Side-chain swaps in a minibinder against a Saprospirales protein domain

The target is a type I restriction enzyme R protein N-terminal domain-containing protein from Saprospirales: MEINIDLLRYKDQLRVKRQADKRLIFDRIRKKWLVLQPEEMVRQLILEYLLQERGYNSNRISMERGLKVNTLDRRFDLLVYDKEVKPYLLIECKAPQVKISQAVFEQVSWYNSSLQVPYLMVTNGRENYCCWMDYEAKSYRFLDAVPDPG

The starting binder is a helical protein of 91 residues: MFKELDELYDEFQELAEEVKEEYKKSGNDDFLSLYVNVKHILIEIKLFRQVLEEIAKKDKEKFKEVYKEFVKELKEILKEFKEEFKEYLKQ

The predicted pose of the binder on its target:
């Protein structure tokens, strides 16, 4: 059910700098420096894992742009596209102290079902769950690994 | 109710097709990255339209405020994408 990933292995790959009293982290997808917060750290670690360990193409990954008006219940932080540029893997990142349960995963999965993304992942940096979604059968199957690039 | 949003959606969709065509011609990954970003905004519009429909049912004054701000942000993003596209075409 849970996928065991040592995301801290990629910590040294992150670009971090200090500006005044704040720590900033560079986002290579959005190409800008962001305030380093716990959830942002999880997002950047999972990104490096996908790129370096799983062979994902950074040009087919989008991050949430943080639209000012769109502060309501959002269900993903990264969206990965396949070779045909169709939604492929949707990833929701939580701060490390947020526990991830199977019930929470199921709720997040079906709230995003209108996108019909075949793979859904939820991570807090320590716990990782990934699922294949079967929209015809209205069911899902937990995976023992993050899927290969689409 | 959603006329201006639908027009913006169409503009993003037209831009997506133009960027896709340039990627097919050149193989330049800058176009691929931009194409993916434009498609991502199309998805954001589709998702947030559902949120706007729910707000409109509960609070029409809040709907008008949120909708106007969303449209404003989208116009800024569209301008940014078009400028980025022009820069990549110069290369």
């Amino acid at each position: 059910m849970e996928i065991n990933i040592d995301l801290l292995r990629y910590k040294d790959q992150l670009r971090v700098k200090r500006q005044a009293d704040k720590r900033l982290i560079f986002d290579r997808i959005r190409k800008k420096w962001l305030v380093l917060q716990p959830e942002e750290m999880v997002r950047q670690l999972i990104l490096e894992y996908l790129l370096q360990e799983r062979g994902y193409n950074s040009n087919r990954i989008s991050m949430e742009r943080g639209l000012k008006v769109n502060t309501l219940d959002r269900r993903f932080d990264l969206l990965v596209y396949d070779k045909e540029v169709k939604p492929y893997l949707l990833i929701e990142c939580k701060a490390p102290q947020v526990k991830i349960s199977q019930a929470v995963f199921e709720q997040v999965s079906w709230y995003n079902s209108s996108l019909q993304v075949p793979y859904l992942m939820v991570t807090n940096g320590r716990e990782n769950y990934c699922c294949w979604m079967d929209y015809e059968a209205k069911s899902y199957r937990f995976l023992d690994a993050v899927p290969d690039p689409g | 109710m959603f006329k201006e949003l639908d027009e913006l959606y169409d503009e993003f969709q037209e831009l997506a097709e133009e960027v896709k065509e340039e990627y097919k011609k050149s193989g330049n990954d800058d176009f691929l990255s931009l194409y993916v970003n434009v498609k991502h905004i199309l998805i954001e519009i589709k998702l947030f339209r559902q949120v706007l429909e729910e707000i409109a049912k509960k609070d029409k004054e809040k709907f008008k405020e949120v909708y106007k701000e969303f449209v404003k942000e989208l116009k800024e993003i569209l301008k940014e994408f078009k400028e980025e596209f022009k820069e990549y075409l110069k290369q």

The site spans the target's strands and loops from Asn57 to Val85, plus a helical patch around Leu115. The binder meets it with helices 2 and 3. Structures and outcomes here are all computed, so no label reflects a measured affinity. Each step swaps residues in the parent, the best binder so far, and is compared with it.

Q: What does Asp29→Glu + Ile41→Thr + Glu44→Asp + Phe48→Asp do to the starting design?

A: It ranks about the same, so the parent stays. On helix 2, Asp48 trades nonpolar contact with target Val69 and Asn70 for a salt bridge to target Arg75. Asp44 loses the hydrogen bond to target Asn70, Thr41 only grazes target Arg65, and Glu29 gains a hydrogen bond to target Asn59. Gains and losses may cancel.

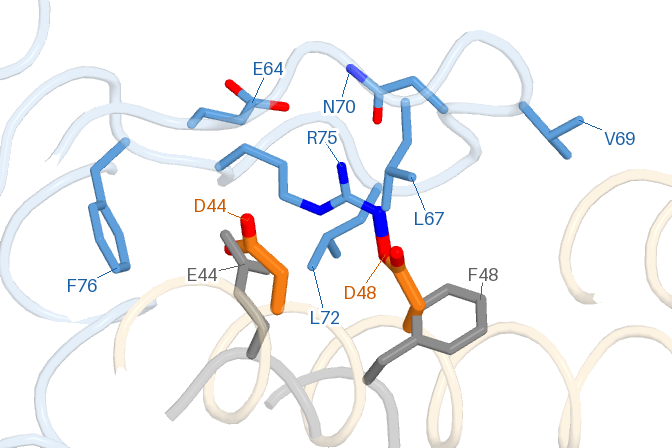
Phe48→Asp and Glu44→Asp near target Val69, Asn70 and Arg75, with old side chains gray, new ones orange and target residues blue. Each close-up shows one of several predicted models, with close polar atoms joined by dashes; only those that persist from model to model count as bonds in the text.

Q: How does Val36→Leu + Ile55→Val + Val66→Ile + Glu73→Arg fare?

A: Predicted affinity is far lower. Leu36 keeps target Arg60 and Tyr81 as neighbors, Val55 loses a faint contact, and Ile66 adds target Thr71. On helix 3, Arg73 bonds to the backbone of target Arg65 and Gly66 instead of Lys68 and Val69. A positive charge may suit this basic loop poorly, though no swap is isolated.

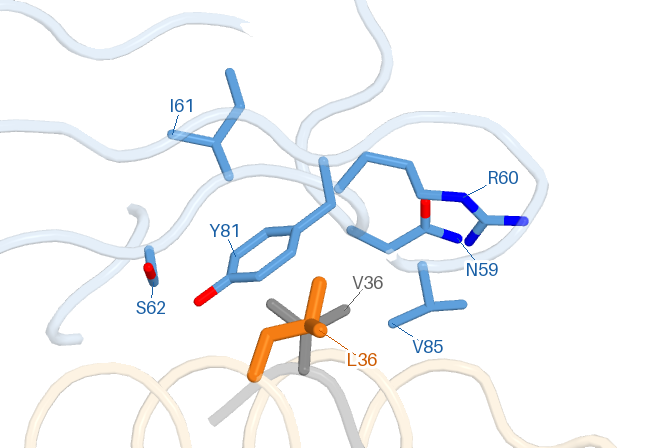
Val36→Leu beside target Arg60, Ser62 and Tyr81.

Q: What follows from Asp29→Gln + Val36→Phe + Glu44→Asn + Phe70→Ile?

A: The design ranks far worse, and its placement on the target is too uncertain to read contacts. In the parent, Val36 rests against target Arg60 and Tyr81. A phenyl ring might crowd that spot, but the other swaps could also be responsible.

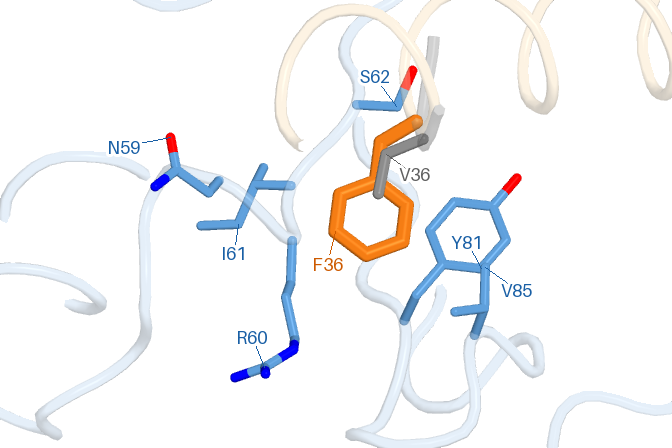
Val36→Phe with target Arg60, Ser62 and Tyr81.

Q: What is the effect of His40→Ser?

A: This design is predicted to bind more tightly and becomes the parent. His40, in helix 2, leaned on target Ser62 and Phe76. Ser40 hydrogen-bonds to target Ser62 and Tyr81, and its backbone also bonds to that tyrosine. Binder Val36 gains contact with target Ser62, and binder Lys39 with target Tyr81. A small hydroxyl side chain probably lets the helix settle against these polar partners.

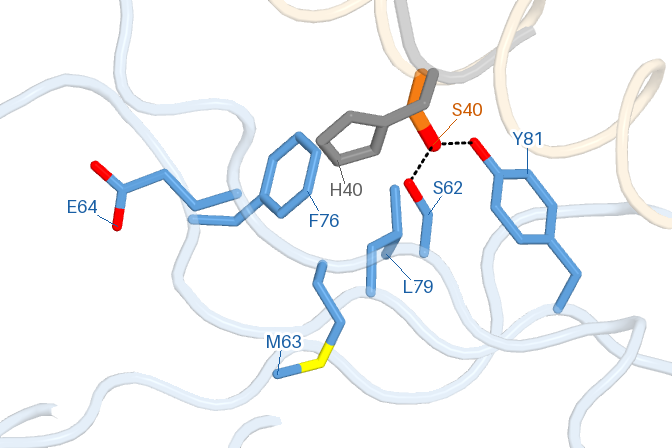
His40→Ser among target Ser62, Phe76 and Tyr81.

Q: With Ser40 in place, what does Asp29→Ser + Tyr35→Trp + Leu47→Met + Glu73→Gln do?

A: The set is predicted to be harmless, but is not kept. Gln73 preserves glutamate's contact with target Leu67 and its bond to the backbone of target Lys68, suggesting that the negative charge is dispensable. Trp35 still covers target Val85, Met47 reaches target Tyr111, and Ser29 draws back from target Asn59.

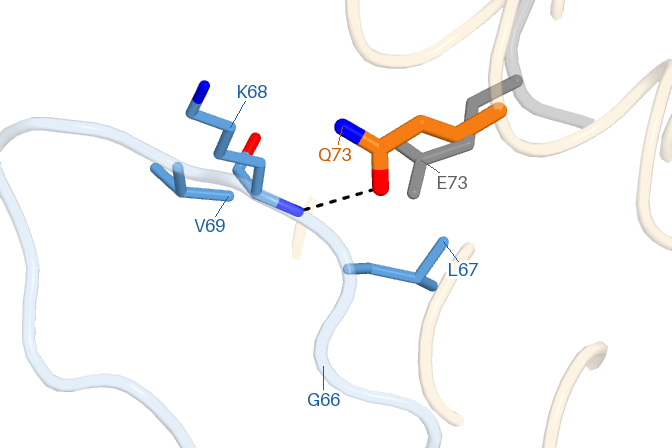
Glu73→Gln beside target Leu67, Lys68 and Val69.

Q: How does Phe48→Thr + Val66→Leu + Tyr67→Asn + Lys75→Arg compare?

A: Predicted affinity is essentially unchanged, and the parent stays. Thr48 retains contact with target Val69 and hydrogen-bonds to target Asn70, so this loop seems to accept polar as well as aromatic partners. Leu66 meets target Val69 as valine did. Binder positions 67 and 75 make no lasting target contact before or after.

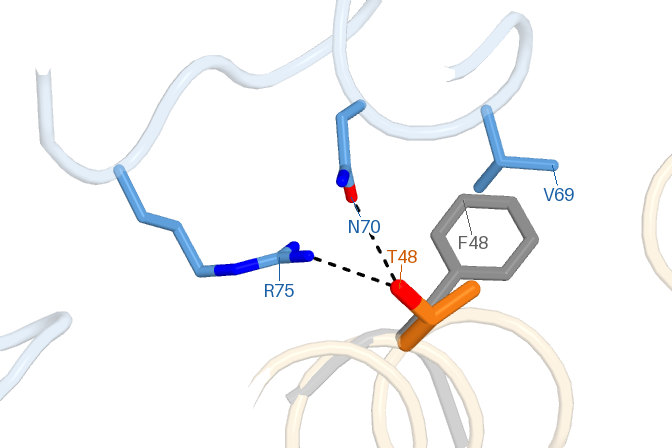
Phe48→Thr near target Val69 and Asn70.

Q: What comes of Leu32→Met + Val36→Ile + Val51→Phe + Glu73→Leu?

A: It underperforms in silico. Ile36 and Phe51 keep their predecessors' partners, and Met32 adds target Val85. Leu73 still touches target Leu67, but its hydrocarbon side chain cannot bond to the backbone of target Lys68. That loss is a plausible cause, as is extra bulk near target Asn59, which loses its snug fit with binder Asp29 and Ser33.

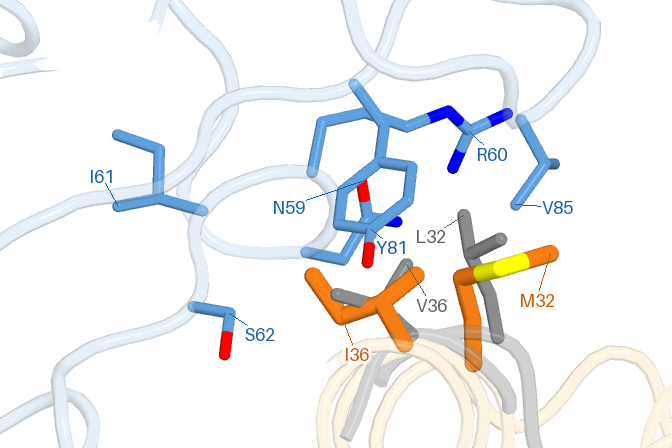
Val36→Ile and Leu32→Met near target Asn59, Arg60, Tyr81 and Val85.

Q: What happens with Leu32→Phe + Ser40→Gly + Glu54→Leu + Glu73→Asp?

A: The design is predicted to bind much more weakly. Gly40 has no hydroxyl and keeps only the backbone bond to target Tyr81. Leu54 gives up a salt bridge to target Arg74, while Phe32 adds contact with target Val85. The shorter Asp73 still bonds to the backbone of target Lys68 but no longer lies against that residue. Losing the serine probably contributes.

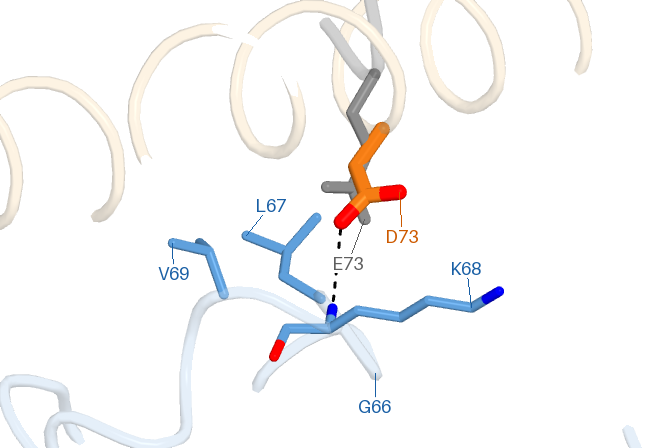
Glu73→Asp beside target Leu67 and Lys68.

Q: Where does Asp29→Tyr + Ile43→Asn + Glu44→Met + Leu47→Arg rank?

A: It ranks worse. Arg47 replaces a loosely engaged leucine, forming a salt bridge with target Glu64 and touching target Arg75, Phe76 and Asn112. Tyr29 stays on target Asn59, and Met44 loses target Phe76. Asn43 bonds to target Tyr81, while binder Ser40 loses a bond to the same residue. The new polar contacts may disturb better ones.

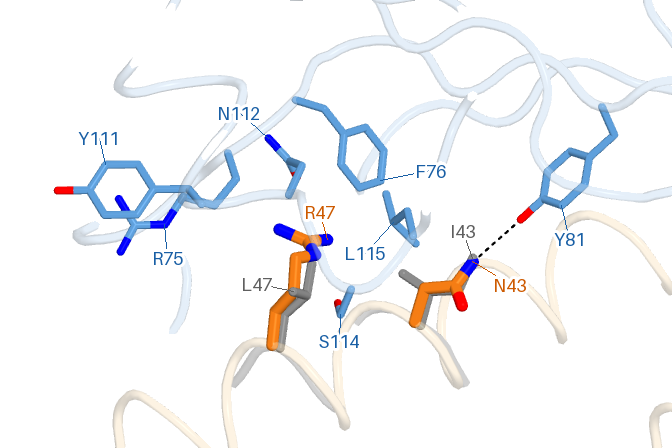
Leu47→Arg and Ile43→Asn near target Arg75, Phe76, Tyr81 and Leu115.

Q: What does Val51→Glu do alone?

A: Its predicted effect is neutral, so it is not kept. Like valine, Glu51 lies against target Leu72 and Arg74, and it adds a bond to the backbone of target Asp73. Nearby, binder Glu54 loses its salt bridge to target Arg74, perhaps offsetting the gain.

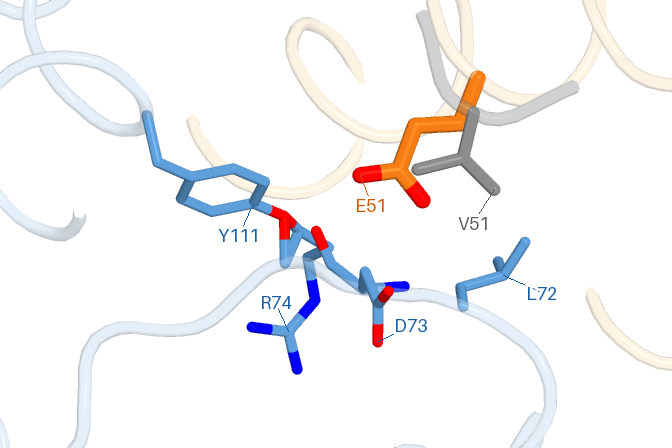
Val51→Glu beside target Leu72, Asp73 and Arg74.

Q: How does Leu15→Val fare?

A: It is predicted to be harmless, and the parent stands. Position 15 lies in helix 1, where neither side chain engages the target. Binder Asn37 loses a hydrogen bond to target Ser62 at no evident cost.

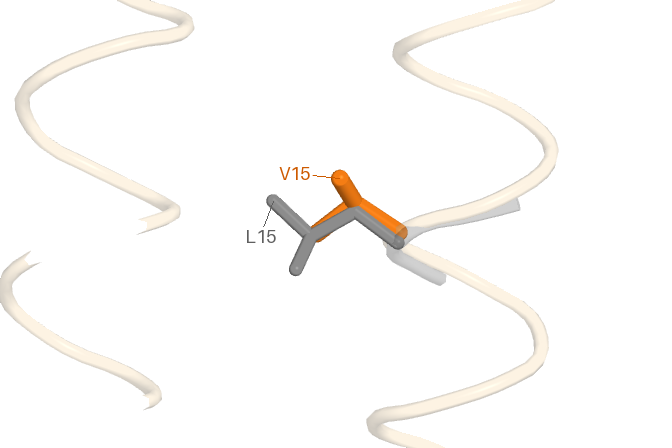
Leu15→Val, with no target residue close enough to draw.

Q: What is the result of Lys39→Tyr + Ser40→Arg + Ile43→Met + Glu69→Asp?

A: Predicted affinity is lower. Arg40 stretches across target Ser62, Met63, Glu64 and Phe76 and bonds to the target's backbone, but forfeits serine's bonds to target Tyr81. Tyr39 loses lysine's bond to the backbone of target Val85, Met43 stays on target Leu115, and Asp69 falls short of target Val69. Wider contact at position 40 may be a poor substitute for serine's compact fit.

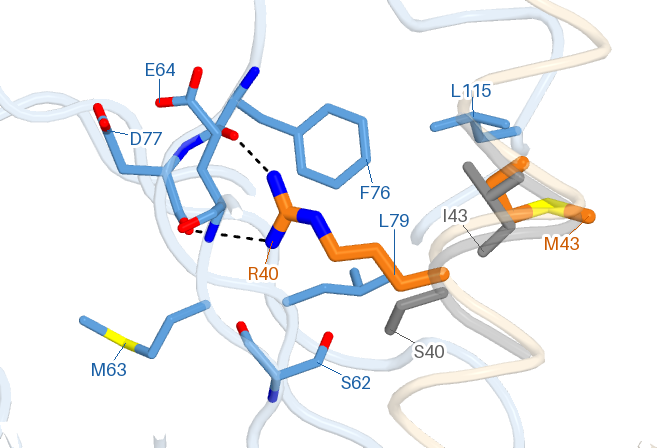
Ser40→Arg and Ile43→Met near target Ser62, Glu64, Phe76 and Leu115.

Q: What does Glu80→Gln change?

A: The ranking holds roughly level, so the parent remains. Glu80, on helix 3, forms a salt bridge with target Arg65, whereas neutral Gln80 only brushes it. The pair seems to add little, perhaps because water competes for both charges.

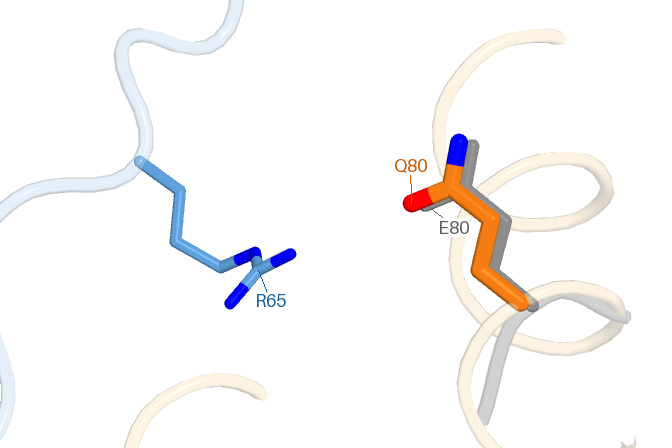
Glu80→Gln beside target Arg65.

Q: And Glu54→Asp?

A: It performs much like the parent in silico and is not adopted. Near the end of helix 2, the shorter acid keeps the charge but loses the salt bridge to target Arg74. That bridge also appears dispensable.

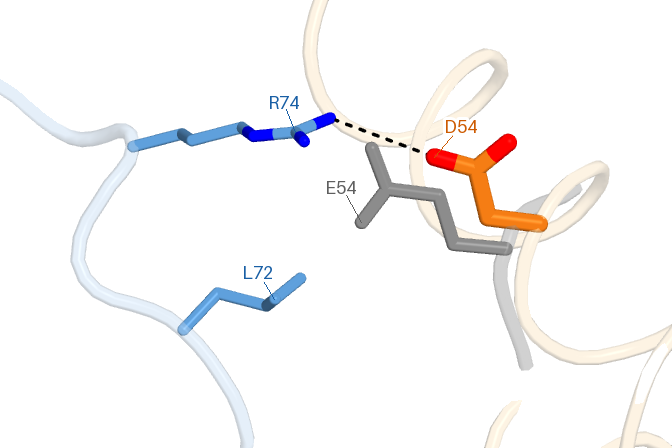
Glu54→Asp near target Leu72 and Arg74.

Q: How does Leu47→Thr + Glu54→Tyr + Glu69→Tyr + Phe81→Trp turn out?

A: The combination is predicted to be harmful. Thr47 reaches target Tyr111 and Trp81 stays against target Arg65, but Tyr54 leaves the interface and Tyr69 only skims the target's loop. Binder Phe70 loses target Val69, and binder Glu73 loses its bond to the backbone of target Lys68. A loosened hold on that loop may explain the drop.

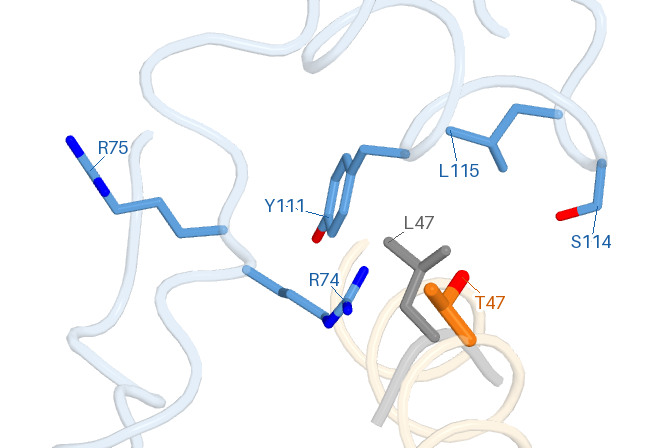
Leu47→Thr near target Arg74, Tyr111 and Leu115.

Q: What happens with Phe70→Leu?

A: Predicted affinity hardly moves, and phenylalanine stays. Its ring, on helix 3, covers target Leu67 and Val69, which leucine scarcely reaches. Binder Phe48 picks up contact with target Leu67 and may compensate.

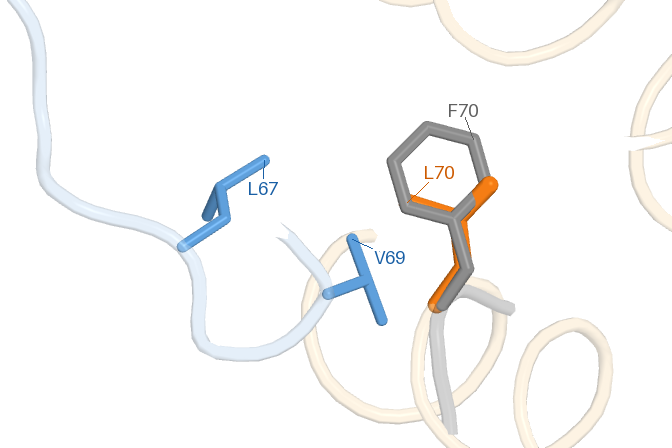
Phe70→Leu beside target Leu67 and Val69.

Q: What does Ile41→Met + Leu47→Phe + Val51→Glu + Val66→Leu do?

A: It outperforms the parent in silico and is carried forward. Met41 extends beyond target Arg65 to Leu67. Phe47 lies against target Arg75 and Leu115, where leucine had only glancing contacts with target Arg74 and Ser114. Glu51 forms a salt bridge with target Arg75, Leu66 stays on target Val69, and binder Glu44 gains bonds to the backbone of target Arg65 and Gly66. Glu51 was neutral alone, and Leu66 appeared in a neutral set, so Met41, Phe47 or cooperation among the swaps probably supplies the gain.

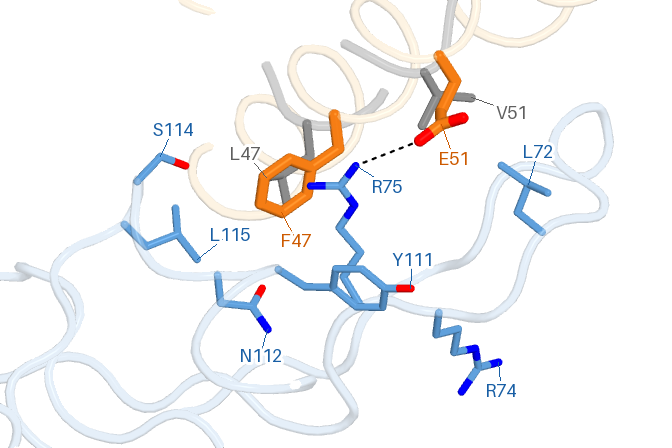
Leu47→Phe and Val51→Glu near target Leu72, Arg75 and Leu115.

The best design overall carries His40→Ser + Ile41→Met + Leu47→Phe + Val51→Glu + Val66→Leu. It ranks better than the start, and its interface is modelled with confidence: MFKELDELYDEFQELAEEVKEEYKKSGNDDFLSLYVNVKSMLIEIKFFRQELEEIAKKDKEKFKELYKEFVKELKEILKEFKEEFKEYLKQ

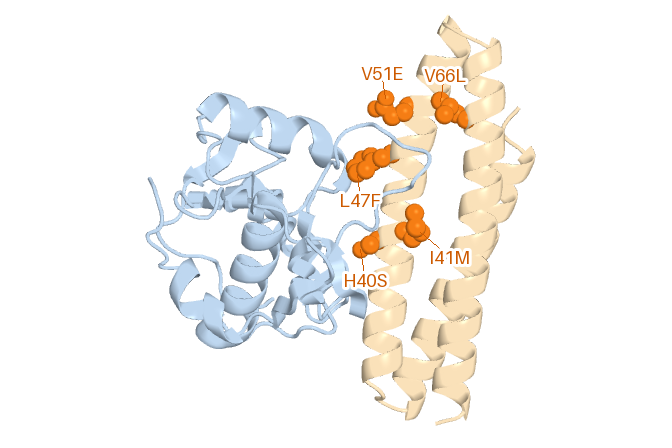
The whole final complex, with the target pale blue, the binder pale orange and side chains that differ from the start as orange spheres.

The predictions favor a small hydrogen-bonding side chain at binder position 40, facing target Ser62 and Tyr81. Serine there is the only swap shown to help alone, while glycine and arginine appear only in sets that rank worse. Nearby, the favored designs keep Leu32, Val36, Lys39 and Ile43. Every set that enlarges position 32 or 36 underperforms, although neither position is tested alone.

Farther along helix 2, the predictions favor a combination: flexible, nonpolar Met41 on target Arg65 and Leu67, aromatic Phe47 on target Arg75 and Leu115, and acidic Glu51 paired with that arginine. On helix 3, position 73 seems to need glutamate or glutamine, with the length and polarity to lie along the target's loop and bond to the backbone of its Lys68. Arginine, leucine and aspartate there all accompany lower predicted affinity.

Binder positions 48 and 70 tolerate smaller side chains, and the salt bridges from positions 54 and 80 appear optional. The predictions argue mainly against trading the close polar fits at positions 40 and 73 for extra bulk or a longer list of contacts.